Refining a nanobody against a RES domain protein

A lysine on a strand near the start of the target chain offers a binder both a long side chain to lie against and a backbone to hydrogen bond with. It belongs to a RES domain-containing protein from Alphaproteobacteria, and the binder is a 123-residue nanobody. All structures and effects described here come from computational prediction and scoring of the interface, not from measurement.

Target sequence: MIKPKPFKATVVRASKPGWAYAPTSGEGAAKHGGRFNPKGVPALYTSLSFDTCAREVRFTFNTDPYTFYYLTVSSPLIIDLTDPAIRKKLKVGWNELACPNWESEMHRGLVPASHRVATRLIDAGYHGILVPSFAPNAAPEDVNLVLWRWTSDDQSQAGDQTAARVEVNNREALPKDRASWT

Starting nanobody: QVQLVESGGGLVQAGGSLRLSCAASGRTSSTNAVGWFRQAPGKERESVAAILVRDDMTHYADSVKGRFTISRDNSKNTVYLQMNSLKPEDTAVYYCAASKRLTFTTDRLYNYWGQGTQVTVSS

Co-folded model of the target and the binder:
């Protein structure tokens, strides 16, 4: 058991135009599965900087247009899996997080190690994880936040106090540095 | 690559005020957040306040809300912590830190750290 600590950060998320009207929806991840969620399990994949998110999109979104959102997240139940001491305490191996074959394994009907880690932490009541980016050209500072349990301003403010709070920051829907787009 | 120097610490009576400064030098263009942390003897280091460079969004620990204000002077690469209505429990070493990430509270996500400045609040 990891001691709860206040967590707050701003994160960046990219979406295709079909999902842009629901920036905190986890239904796309539930439909397709992700590295840290089996199909059927909603998840919200975000990055702790614009540059991290842009590198993720270059890997995930081919030439399709996309929209960037800034979200503010707060929760006492985020697990920092970038910390080796936390990984040791939770008995989570680096290869279980990186899990490079997760997608092909999932499509073959196998359970990727990263899904077993995620399921264990979800069942323990954690709201989400910090993990390194596993994108091809990731920099050492590239960190993602993956949420499994959250509430947002766009949905209900009724107090599920066991969930991460997510606030959409409407002021900065697009980056101001256009050099990163050309 | 980024160097941070704190100043403004010292001894002050309860109810008094201090203003801490954190001057940044080096390659500061990749910095996304600046925060103040503190550590009292025998305690874990804790987040006090943080500010995001892009939009000046701030966060404060509950224990300092309404008494402390974080602010930035872009022209001087300097971040300030104005500490009002100081209490003996505010006694700690205060550290300035900078991050390449949009983080407020998580000290492991801060890349660069100052040496710390002592704040002592007498009763």
């Amino acid at each position: 058991m990891i001691k709860p600590k206040p967590f707050k950060a701003t994160v960046v998320r990219a979406s295709k135009p079909g999902w842009a009207y629901a920036p905190t929806s986890g239904e796309g991840a539930a439909k397709h599965g992700g590295r840290f969620n089996p199909k059927g399990v909603p998840a919200l994949y975000t990055s702790l900087s614009f540059d991290t998110c842009a590198r993720e999109v270059r890997f995930t979104f081919n030439t399709d247009p996309y929209t960037f959102y800034y979200l503010t997240v707060s929760s006492p139940l985020i697990i920092d899996l970038t910390d080796p001491a936390i990984r040791k305490k939770l008995k989570v191996g680096w290869n279980e997080l990186a899990c490079p074959n997760w997608e092909s394994e999932m499509h073959r009907g196998l359970v990727p190690a990263s899904h077993r880690v995620a399921t264990r932490l979800i069942d323990a009541g954690y709201h989400g994880i910090l993990v390194p980016s596993f994108a091809p050209n990731a920099a050492p500072e590239d960190v993602n936040l993956v949420l499994w349990r959250w509430t947002s301003d766009d949905q209900s403010q009724a107090g599920d106090q066991t969930a991460a709070r997510v606030e959409v920051n409407n002021r900065e829907a697009l980056p101001k540095d256009r050099a990163s787009w050309t | 690559q980024v160097q941070l120097v704190e100043s403004g610490g010292g001894l002050v009576q309860a109810g008094g005020s201090l203003r801490l400064s954190c001057a940044a030098s080096g390659r500061t263009s990749s910095t996304n957040a600046v925060g103040w942390f503190r550590q009292a003897p025998g305690k874990e280091r804790e987040s006090v306040a943080a500010i995001l460079v892009r939009d000046d969004m701030t966060h404060y620990a509950d224990s300092v809300k309404g008494r402390f204000t974080i602010s930035r002077d872009n022209s001087k690469n300097t971040v300030y912590l104005q500490m009002n209505s100081l209490k003996p429990e505010d006694t700690a070493v205060y550290y300035c830190a900078a991050s390449k990430r949009l983080t407020f509270t998580t000290d492991r996500l801060y890349n660069y750290w100052g040496q710390g400045t002592q704040v002592t609040v007498s009763s």

Numbering runs sequentially along each chain, without an antibody scheme. That lysine is target K8. The binder's H59 rests against it, while CDR3 residues L102, F104 and T105 hydrogen bond to the target backbone at P6, K8, T10 and L48. Binder R108 forms salt bridges with target D80 and D83. Each round alters the parent sequence, the best design so far.

Round 1 changes D to G at position 55 in CDR2 and F to L at position 104 in CDR3. How does the pair fare?

Result: It scores below the parent. Leucine keeps the backbone bond and packing with target K8 but loses A9, perhaps because it is smaller than the ring. Position 55 has no steady contact either way. Binder R54 also loses target Y70, and binder K100 loses E141. The two substitutions cannot be judged separately.

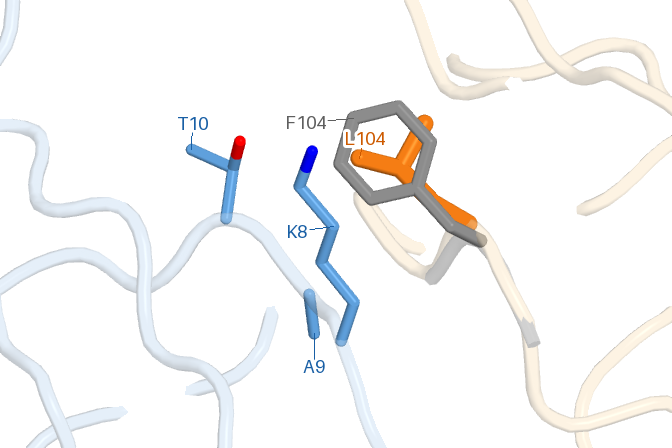
F to L at position 104 beside target K8, A9 and T10, with the old side chain gray, the new one orange and target residues blue. The close-ups each come from a single predicted structure, whose polar contacts are dashed; a bond that most other predictions lack is treated as absent in the text.

What follows in round 2 from D to G at position 56 in CDR2, with K to L at position 100 in CDR3?

Result: Predicted affinity falls. Leucine lies against target E141 as lysine does, and position 56 makes no lasting contact before or after. The contacts leave the loss unexplained.

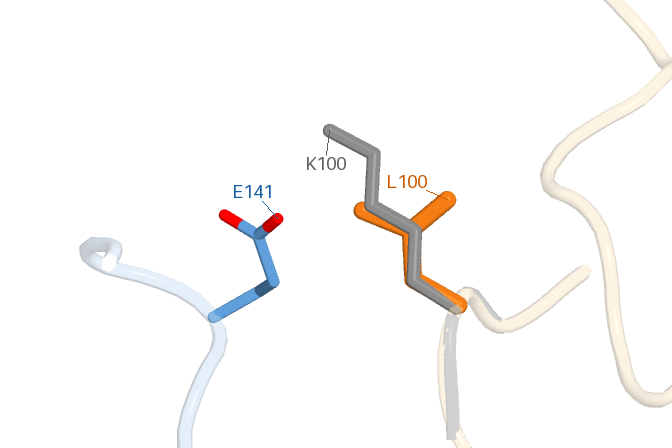
K to L at position 100 beside target E141.

Round 3 tries D to I at position 55 alone. What does isoleucine do here?

Result: The design comes out far behind in the prediction, with no reliable bound arrangement. The aspartate has no steady target contact, yet both designs replacing it lose ground, so it may support the shape of CDR2.

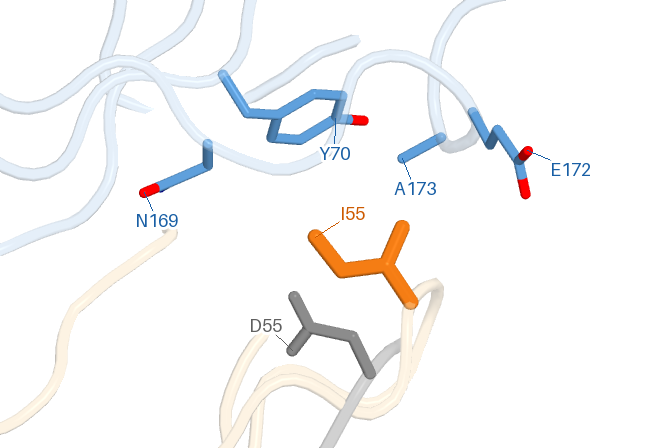
D to I at position 55, with target Y70, N169, E172 and A173.

And next door, in round 4, what of R to I at position 54?

Result: Predicted affinity rises, and this becomes the parent sequence. Both side chains lie against target Y70. A compact hydrocarbon plausibly suits that aromatic ring at less cost than a flexible, charged arginine.

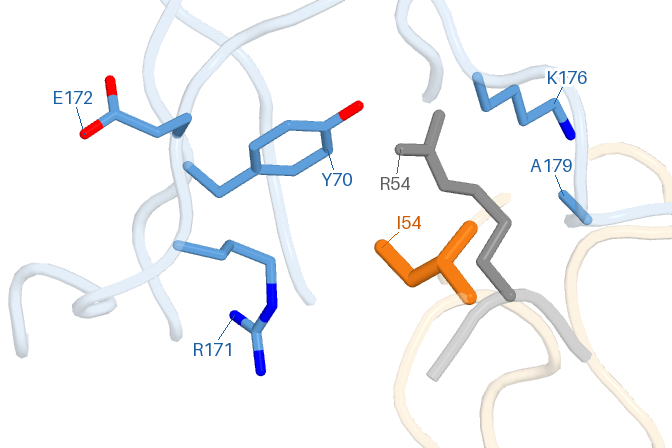
R to I at position 54, with target Y70, R171, E172, K176 and A179.

Round 5 lengthens an amide in CDR1, N to Q at position 32. Does it matter?

Result: The prediction is about level, and the parent stays. Asparagine grazes target S49 and glutamine grazes A179, so one marginal contact replaces another.

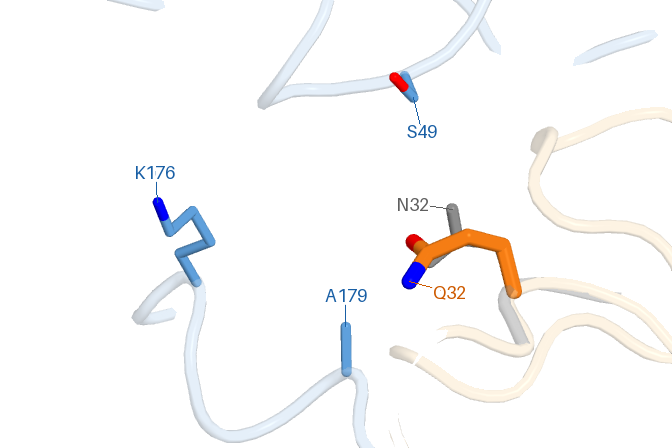
N to Q at position 32, with target S49, K176 and A179.

How about round 6, with N to D at position 32 and L to Y at position 109 in CDR3?

Result: The pair scores far below the parent. Aspartate still brushes target S49. Tyrosine presses against L48, L130 and V143, which leucine only skims, and hydrogen bonds to D80 and T82. More contacts need not mean a better design: the ring may crowd the site, or the new charge at 32 may be costly.

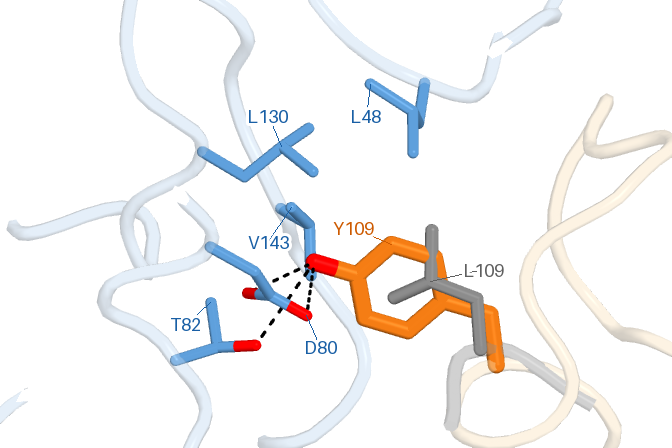
L to Y at position 109 among target L48, D80, T82, L130 and V143.

Round 7 combines N to Q at position 32 with T to L at position 106 in CDR3. Where does that land?

Result: It comes out ahead in the prediction, and both substitutions enter the parent sequence. Threonine only grazes target F7 and D80, whereas leucine packs against F7 and K5, and binder D107 gains a salt bridge to K5. Q32 has no steady contact and was neutral alone, so the gain probably comes from leucine covering the aromatic ring and the lysine's hydrocarbon stem.

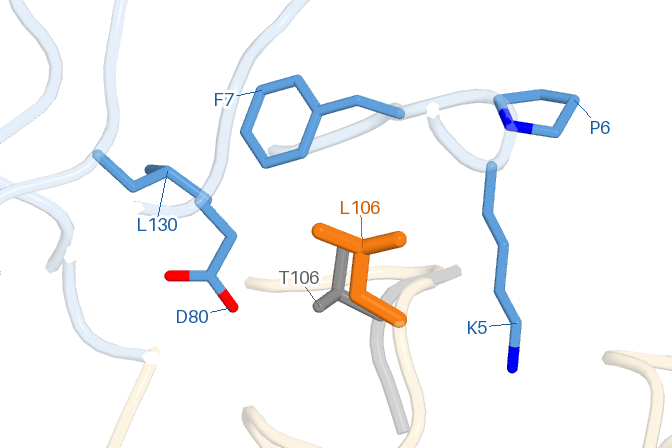
T to L at position 106, with target K5, P6, F7, D80 and L130.

What happens in round 8, with K to L at position 100 and R to T at position 101?

Result: Predicted affinity holds roughly steady, and neither is kept. L100 still meets target E141. Threonine retains L48 but gives up arginine's packing with E141 and V143 and its hydrogen bond to the E141 backbone. Binder T105 also stops packing against K8. These contacts seem to count for less than their appearance suggests.

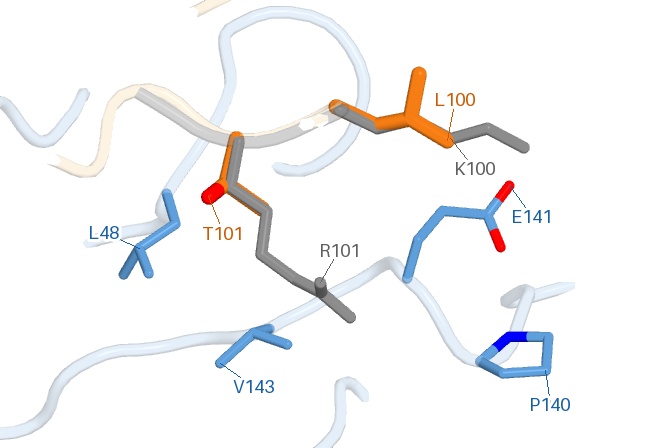
R to T at position 101 and K to L at position 100, with target L48, P140, E141 and V143.

Round 9 adds a charge to CDR1, S to R at position 30. What is the effect?

Result: The design scores about even with the parent, which stays. Neither side chain holds a contact with the target, so the charge apparently has no partner.

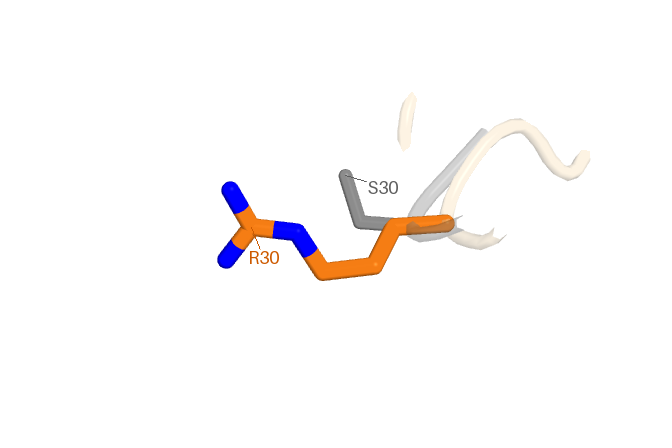
S to R at position 30, with no target residue near enough to draw.

Round 10 takes D to S at position 107 and R to K at position 108. How does CDR3 respond?

Result: Predicted affinity falls sharply, and the model cannot place the binder with confidence. In the parent, D107 pairs with target K5, while R108 bridges D80 and D83 and hydrogen bonds to T82. Serine lacks the charge, and lysine lacks arginine's broad fan of hydrogen bond donors. Either loss could be responsible.

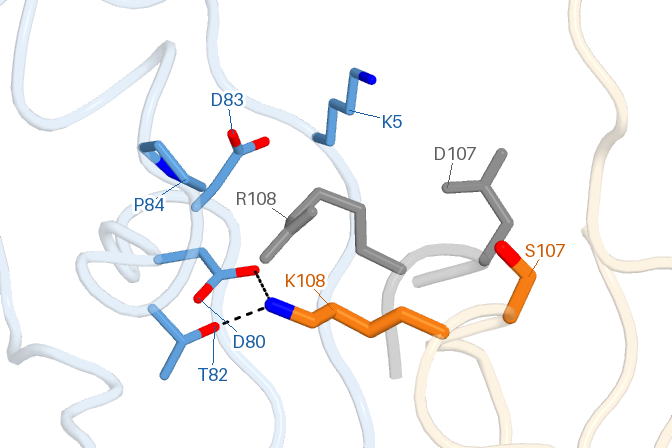
R to K at position 108 and D to S at position 107, with target K5, D80, T82, D83 and P84.

What about round 11, R to Q at position 101 with L to E at position 109?

Result: This falls far behind in the prediction, leaving no dependable complex. The parent's L109 lightly touches target F7, L48 and L130, a greasy setting for a carboxylate. Since round 8 tolerates losing R101, glutamate is the likelier cause, though it is not tested alone.

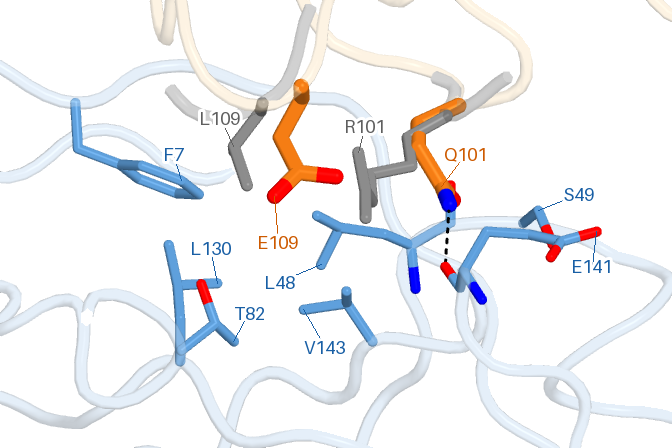
R to Q at position 101 and L to E at position 109, with target F7, L48, S49, T82, L130, E141 and V143.

Round 12 pairs K to L at position 100 with L to T at position 106. What comes of it?

Result: It scores far below the parent, and the binder shifts on the target. L100 keeps target E141, but T106 merely brushes F7 and D80. The D107 salt bridge to K5 disappears, as do T105's packing and backbone-to-backbone bond with K8. This largely mirrors round 7.

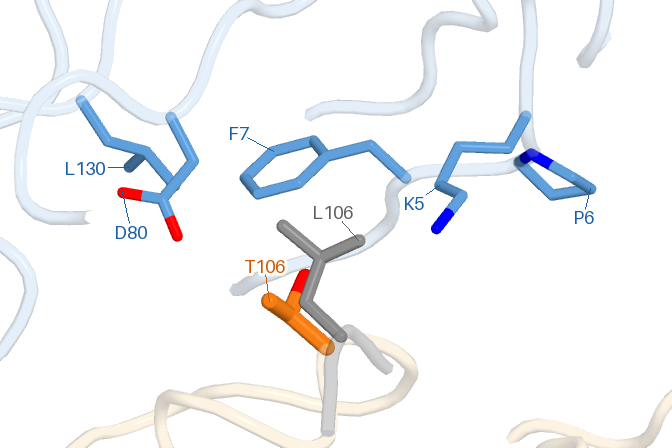
L to T at position 106, with target K5, P6, F7, D80 and L130.

So what does K to L at position 100 do by itself, in round 13?

Result: Predicted affinity is essentially unchanged, and lysine stays. Both residues lie against target E141, so the charge seems dispensable. That points to T106 as the cause in round 12 and, less firmly because the parent differs, to G56 in round 2.

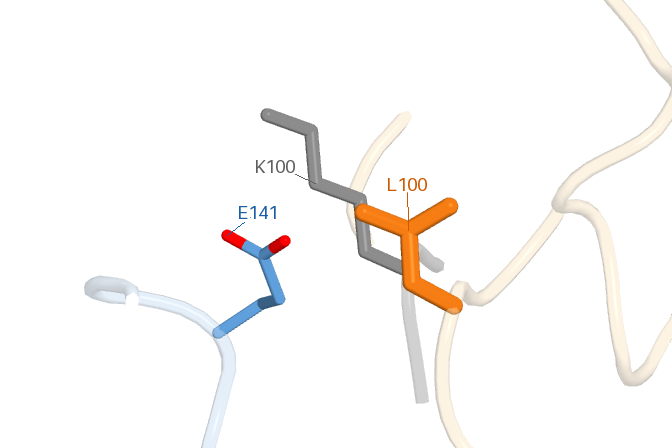
The single substitution K to L at position 100 beside target E141.

Round 14 swaps isomers, L to I at position 109. Can the model tell them apart?

Result: Isoleucine comes out far behind in the prediction. It skims target L48 and V143 where leucine skims F7, L48 and L130, and binder L106 loses its packing with K5. Such light contacts hardly explain the drop. With tyrosine and glutamate also appearing in poor designs, leucine's particular shape may help seat the loop.

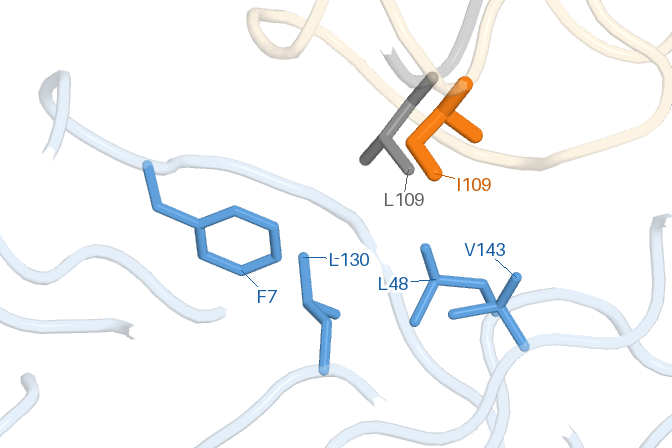
L to I at position 109, with target F7, L48, L130 and V143.

Round 15 makes a CDR3 substitution, T to I at position 103. What does the exchange bring?

Result: It scores above the parent and is kept. Threonine only grazes target K8 and A9, while isoleucine packs against F7 and A9. The branched shape remains, and the extra hydrocarbon likely suits these nonpolar neighbors, although binder T105 loses its packing with K8.

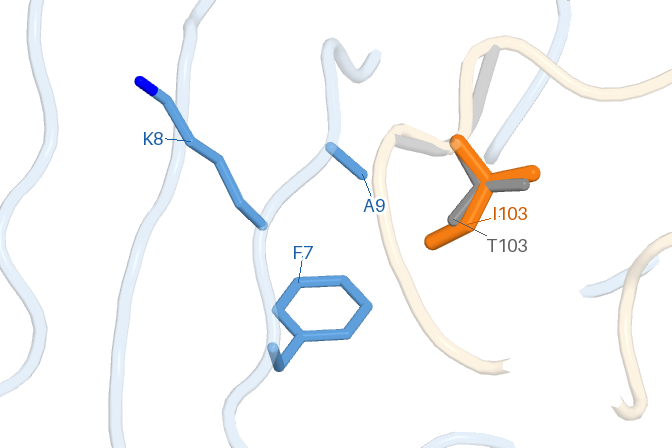
T to I at position 103, with target F7, K8 and A9.

The best design overall carries Q32, I54, I103 and L106. It scores far above the start, with a confidently predicted interface.

Final nanobody: QVQLVESGGGLVQAGGSLRLSCAASGRTSSTQAVGWFRQAPGKERESVAAILVIDDMTHYADSVKGRFTISRDNSKNTVYLQMNSLKPEDTAVYYCAASKRLIFTLDRLYNYWGQGTQVTVSS

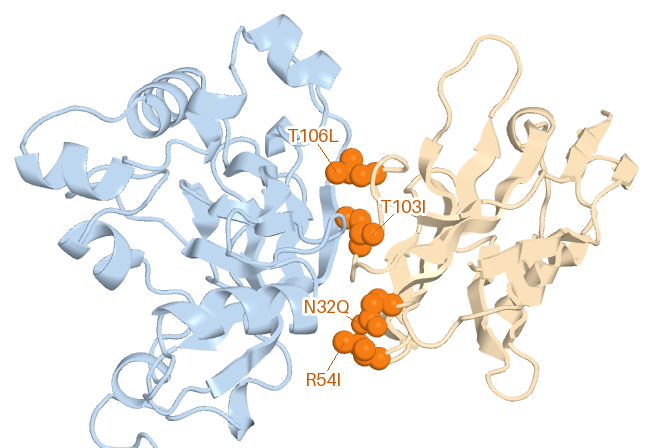
The whole final complex, with the target pale blue, the binder pale orange and side chains that differ from the start as orange spheres.

What does this target want from a binder? The predictions favor a CDR3 whose residues 102, 104 and 105 hydrogen bond along the target backbone around K8 and T10, with F104 covering K8 and A9. They favor aliphatic side chains at 103 and 106 against target F7, and isoleucine at 54 against Y70. The favored charges are binder D107 facing K5 and R108 facing D80 and D83.

Binder positions 30 and 100 accept the substitutions tried, as does 32 with glutamine and 101 with threonine alongside L100. The predictions argue against threonine at 106, against changing 107 and 108 together, and against replacing L109, D55 or possibly D56, however little those three seem to touch the target.